# Fitting a minibinder to VapC ribonuclease Mb0625

How can a small helical protein cover a surface that mixes nonpolar side chains with charged ones? Burying hydrocarbon is generally favorable, but taking water away from a charge carries a cost. This largely helical site on VapC ribonuclease Mb0625, from Mycobacterium bovis, poses that problem.

Target sequence: MIVDTSAIIAILRDEDDAAAYADALANADVRRLSAASYLECGIVLDSQRDPVISRALDELIEEAEFVVEPVTERQARLARAAYADFGRGSGHPAGLNFGDCLSYALAIDRREPLLWKGNDFGHTGVQRALDRR

Starting binder: MSAAYRDGEEIYALIRRMMEDVGLEEEESAELRELMNQLREAMRRIARGEGTDDENRKRLIYLLFSLVRVVLIRKEEKRARRLGLPPQ

Computed backbone of the complex, before any changes:
């Protein structure tokens, strides 16, 4: 299972379906996080200048045994192609941003489902980890 | 003790440390108290040799995410109250 930044933030900000995301993460055989998504999470959380919150990210990654995956050249090529097809300004309803394209690329490269919140990836055909509908 | 029980102890210690750093007690939130009770019960279940290692690890990870979430939310509520901000 590939975990997008939006799924981690959904849990940590108590979004409406946080329990469904926590359940999906707990039931995964493997939890993979792109190094780019790790950095994005870190930037979002560290901007609050609160050591409790900043430590919580790293403690979650350690205790839940996340695999932080490097961004490879193959993934970068896949992400570039994803931006061309689904990127912001492409006219495609997905409207993927920089971080989205790298989460998508990791999911494609690994042939694993993606866990995300929101409407971004739903139009890309990527395999869903959270089957809500 | 099993590896799953040690994982439970590590999670418990993490949550206790976070609560101390925030100045939060279990009694301040019914949800926090309930989740902490579930973590203690999960650890007792493991100590009794109940469940598979896989089932026990999944439950512990679910409780980890749920507890971290609740502690961070209560932390933000306490901060907002001290600053006179409206609850959100």
């Amino acid at each position: 299972m590939i975990v997008d930044t939006s799924a981690i933030i959904a849990i940590l900000r108590d979004e409406d379906d946080a329990a469904a995301y926590a359940d999906a993460l707990a039931n995964a055989d493997v939890r993979r996080l792109s190094a780019a998504s790790y950095l994005e999470c870190g930037i979002v959380l560290d901007s609050q200048r609160d050591p409790v919150i900043s430590r919580a990210l790293d403690e979650l990654i350690e205790e839940a045994e996340f695999v932080v995956e490097p961004v490879t050249e193959r993934q970068a090529r896949l992400a570039r192609a994803a931006y061309a097809d689904f990127g912001r300004g492409s006219g495609h309803p997905a409207g993927l941003n920089f971080g989205d394209c790298l989460s998508y690329a990791l999911a494609i490269d690994r042939r694993e489902p993606l866990l995300w919140k929101g409407n971004d990836f739903g139009h890309t055909g990527v395999q869903r980890a959270l089957d809500r509908r | 003790m099993s590896a799953a029980y040690r994982d439970g102890e590590e999670i418990y210690a993490l949550i206790r440390r976070m609560m101390e750093d925030v100045g939060l007690e279990e009694e301040e939130s019914a949800e926090l108290r309930e989740l902490m009770n579930q973590l203690r019960e999960a650890m007792r279940r493991i100590a009794r040799g109940e469940g598979t290692d896989d089932e026990n690890r999944k439950r512990l990870i679910y409780l980890l995410f749920s507890l971290v979430r609740v502690v961070l939310i209560r932390k933000e509520e306490k901060r907002a109250r001290r600053l006179g901000l409206p609850p959100q």

All structures and outcomes here are computed, with effects on binding estimated from modelled complexes rather than measured. Each round edits the parent, the best design so far.

## Round 1

What do M18L in helix 1 and F65I and R69F in helix 3 do?

The design ranks worse. Binder F65 nestles among target I11, L25, L60, A64 and F66, whereas the smaller isoleucine meets only A22 and L25. Binder F69 finds nonpolar partners, and position 18 stays marginal. Poorer filling at 65 may be responsible, though no edit is isolated.

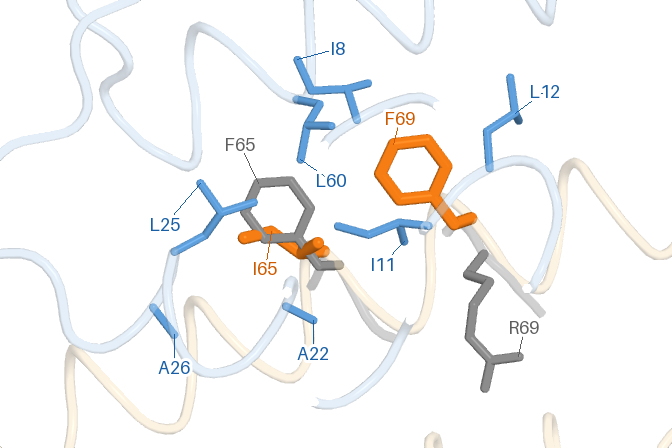
F65I and R69F near target I11, L12, L25 and L60, with old side chains gray, new ones orange and target residues blue. The close-ups each come from a single predicted structure, whose polar contacts are dashed; some don't hold up in repeat predictions, and the text doesn't count them.

## Round 2

How do F65T, R69V and L72W, all in helix 3, fare?

They bring a large predicted loss. The parent's residues here rest against nonpolar target side chains, including I11, L25 and I53. The variant cannot be placed reliably on the target, so its contacts offer no explanation.

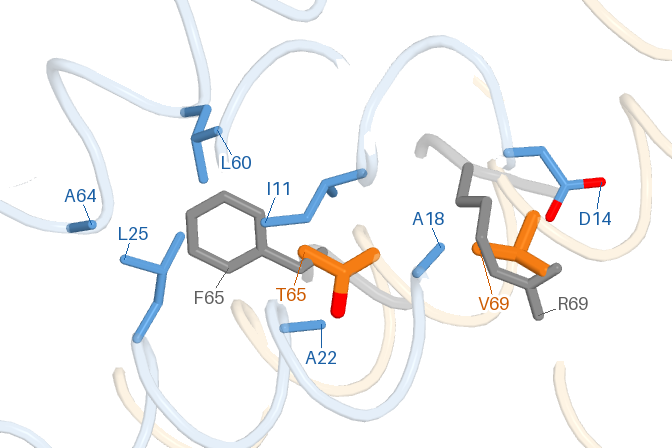
F65T and R69V near target I11, D14, L25 and L60.

## Round 3

What about R69L alone?

It ranks far worse. Binder R69 lies against target I11 and A18, while the leucine variant has no dependable docking position. Leucine presumably lacks the reach or polar tip that this position needs.

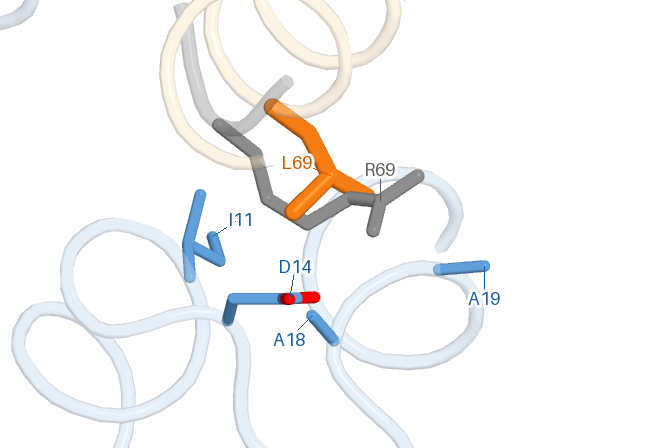
R69L near target I11, D14, A18 and A19.

## Round 4

What follows from Y5F in helix 1, E28D in a loop and N37Q in helix 2?

The ranking hardly moves. None of these positions contacts the target consistently, before or after, and each edit is chemically conservative.

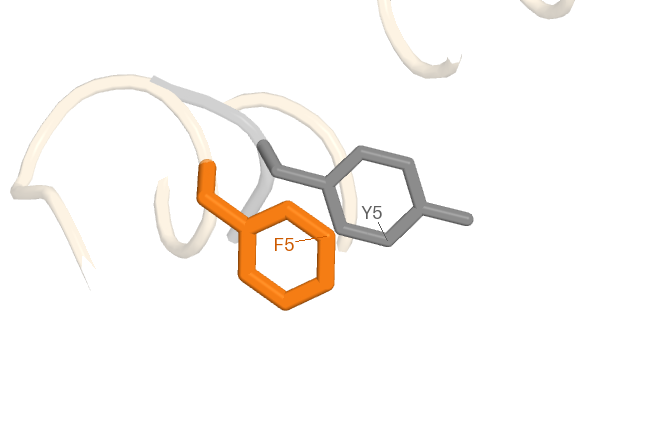
Y5F, with no target residue close enough to draw.

## Round 5

How do L72V and K75F affect helix 3?

The result is a predicted loss. Binder L72 sits against target I53, which the shorter valine only grazes. Binder F75 touches target P51 and V52 but gives up lysine's salt bridge to D50. Either sacrifice could matter.

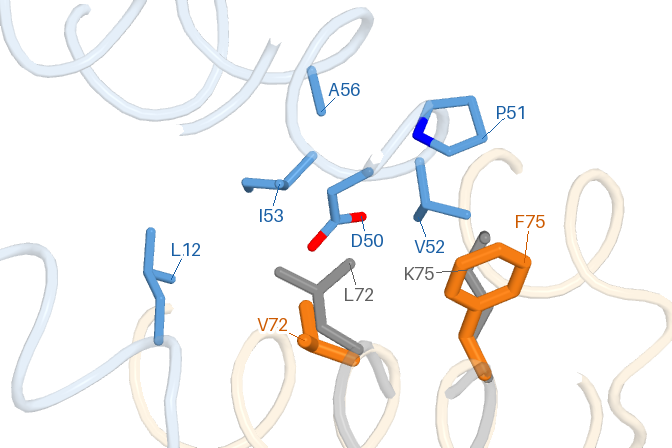
L72V and K75F near target D50, P51, V52 and I53.

## Round 6

What does E10R, a charge reversal in helix 1, do?

It ranks better and becomes the parent. Binder E10 puts a negative charge beside target E63, whereas arginine lies against that glutamate and forms a salt bridge. Turning repulsion into attraction is the likely explanation.

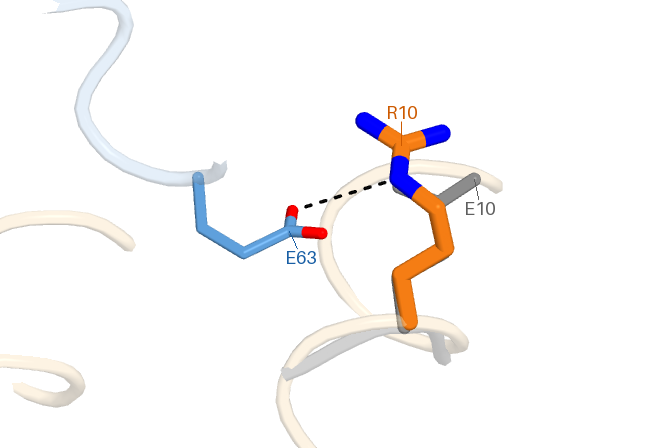
E10R beside target E63.

## Round 7

How does helix 3 respond to V68F and R69Y?

A large predicted loss follows. Binder F68 keeps valine's contact with target L60 and adds L12 and A56. In this parent, binder R69 forms a salt bridge with target D14, which tyrosine reduces to a hydrogen bond. Binder F65 also loses target I11. Lost charge pairing, crowding by the rings or both may be at work.

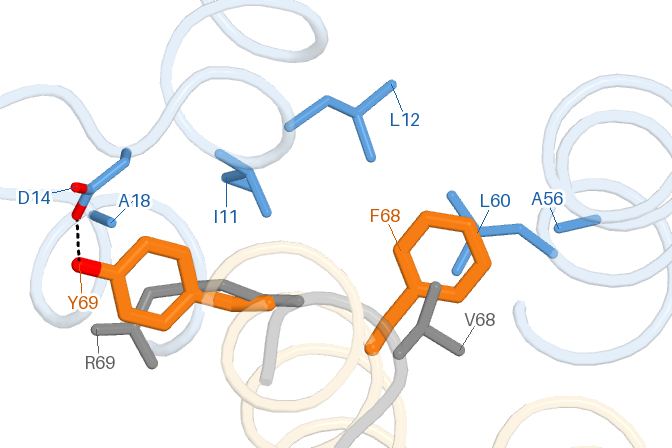
V68F and R69Y near target L12, D14, A56 and L60.

## Round 8

What do E76R and R79K, further along helix 3, do?

The design ranks about level with the parent. Neither original residue has a lasting target contact. Binder R76 merely brushes target R13 and K79 stays unengaged, which fits the outcome.

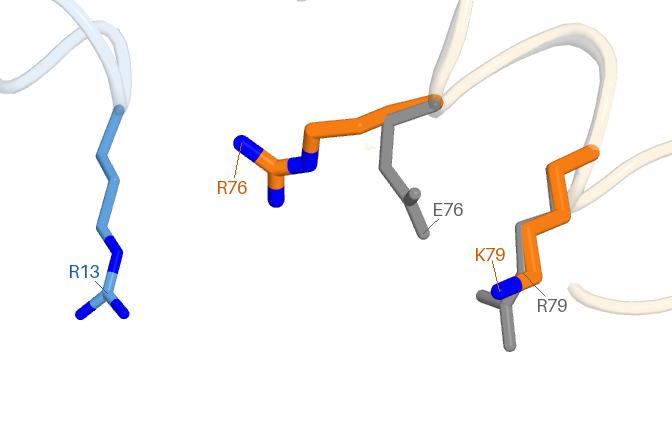
E76R and R79K, with target R13.

## Round 9

What if E76R comes with its neighbor K75H and with D21R in helix 1?

This gives a predicted gain, and all three carry forward. Binder R21 trades aspartate's salt bridge with target R55 for one with E59, despite lying against the like-charged R55. Binder H75 replaces the salt bridge to target D50 with a hydrogen bond and fits against V52 and I53. Binder R76 now hydrogen-bonds to the backbone of target L12 and touches I53. Given round 8, R76 may depend on its companions, but no single edit can take the credit.

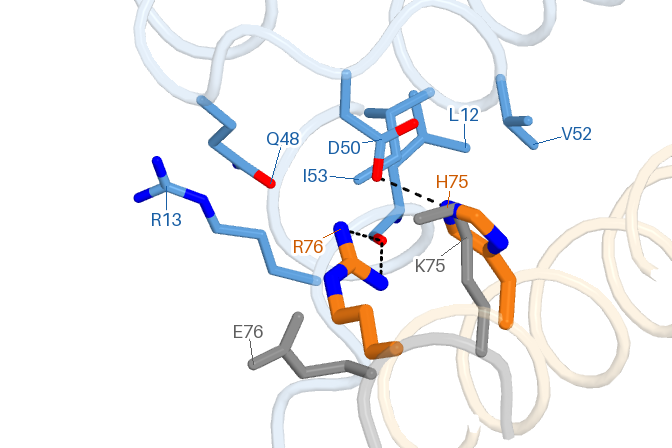
K75H and E76R near target L12, D50, V52 and I53.

## Round 10

How do I11K in helix 1 and Y62K in helix 3 fare?

The ranking is essentially unchanged. Binder I11 touches target E63, and lysine forms a salt bridge and backbone hydrogen bond there. Binder Y62 covers target A22 and D23, while lysine pairs with D23 and touches A26. The new attractions may simply offset lost packing and the cost of shedding water.

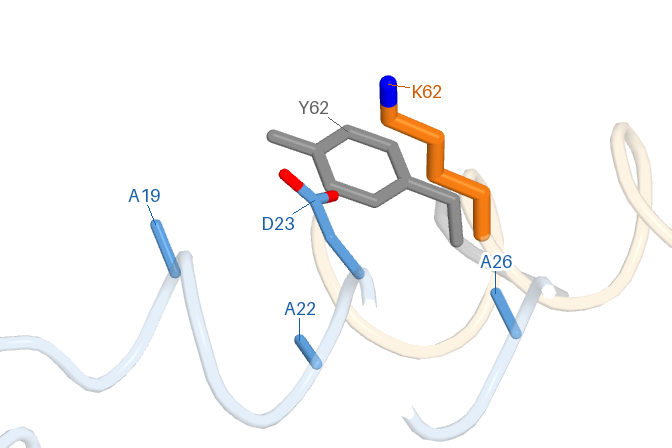
Y62K near target A22, D23 and A26.

## Round 11

What comes of D7Y in helix 1 with I73S in helix 3?

The pair ranks better and joins the parent. Binder D7 only skims target E63, whereas tyrosine rests on it and hydrogen-bonds to its backbone. Binder S73 keeps isoleucine's contact with target D14 and adds a hydrogen bond. Both plausibly suit their acidic neighbors, though their contributions cannot be separated.

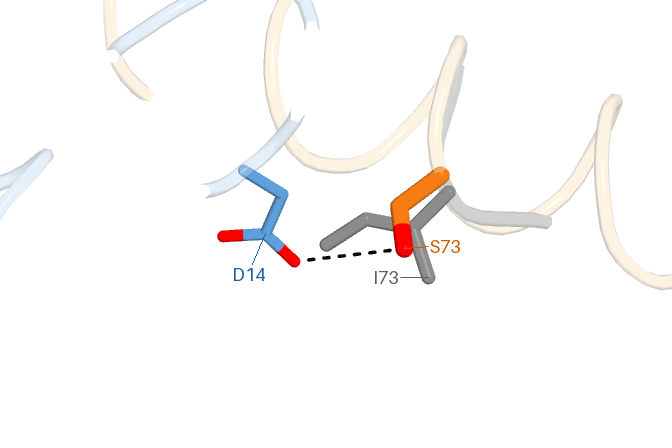
I73S beside target D14.

## Round 12

What do Y62V, L64V and R76Q do to helix 3?

Together they produce a predicted loss. Binder position 62 exchanges target A22 and D23 for A26. Binder V64 keeps target A64 but loses L60 and E63. Binder Q76 lacks arginine's hydrogen bonds to the backbone of target L12 and R13. All three side chains shorten, so lost reach is a reasonable inference.

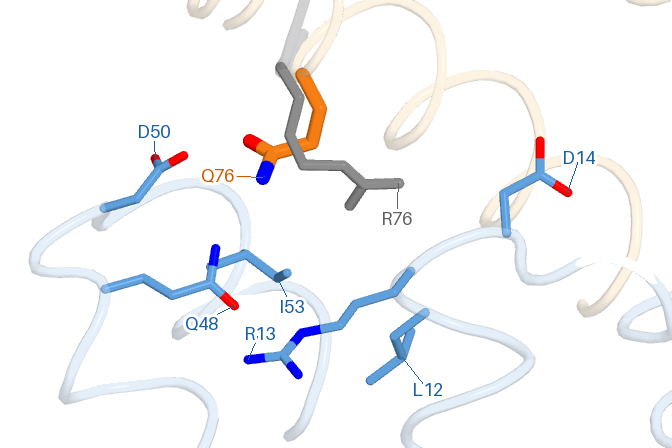
R76Q near target L12, R13, Q48 and D50.

## Round 13

Do K58R and R79K, both in helix 3, matter?

The prediction shows little difference, and the parent stays. Binder R58 adds a hydrogen bond to the existing contact with target N27. Binder R79 now forms a salt bridge with target D50, which lysine preserves. Keeping the charges may be enough.

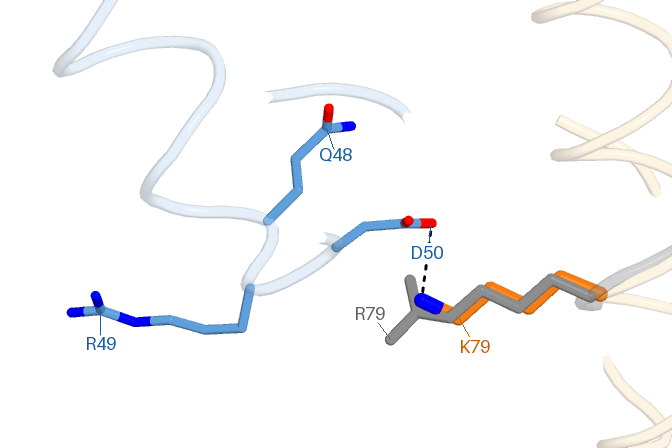
R79K near target Q48, R49 and D50.

## Round 14

What happens when R79K accompanies Y7K in helix 1 and A30E in helix 2?

The variant roughly ties with the parent and is set aside. Like tyrosine, binder K7 hydrogen-bonds to the backbone of target E63, and it adds salt bridges to E63 and E65. Binder K79 still pairs with target D50, and position 30 stays unengaged. Lost packing at binder R69 and L72 may cancel any benefit.

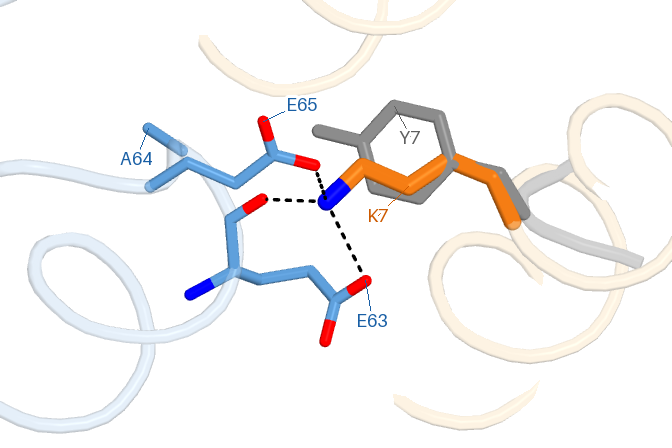
Y7K near target E63, A64 and E65.

## What the predictions favor

The best design comes from round 11. It carries D7Y, E10R, D21R, I73S, K75H and E76R, ranks far better than the start and has a confidently predicted interface.

Final binder: MSAAYRYGERIYALIRRMMERVGLEEEESAELRELMNQLREAMRRIARGEGTDDENRKRLIYLLFSLVRVVLSRHREKRARRLGLPPQ

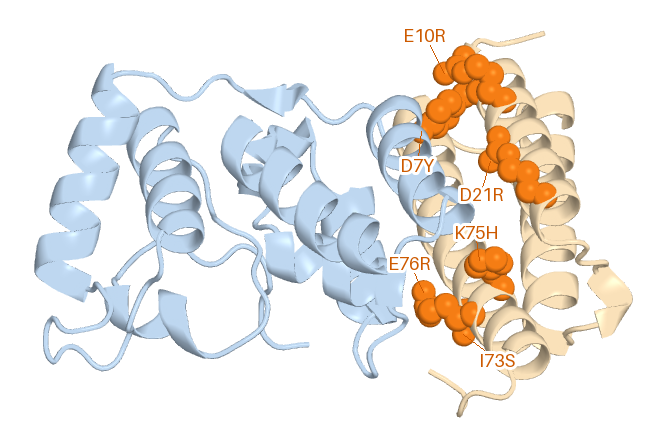
The final complex, with the target pale blue, the binder pale orange and side chains that differ from the start as orange spheres.

The predictions favor a nonpolar center on binder helix 3, with L64 and F65 around target L60, and binder L72 against target I53. Around it they favor polar partners: binder R69 and S73 for target D14, binder H75 and a positive residue at 79 for target D50, and binder R76 for the backbone of target L12 and R13. On helix 1, they favor arginine at 10 and tyrosine or lysine at 7, facing target E63, with binder R21 near target E59.

Only positions 10 and 69 are tested alone, so the other preferences are less certain. The predictions argue against an acidic residue at binder position 10, against shortening the nonpolar center, and above all against replacing binder R69, since every variant without it ranks worse.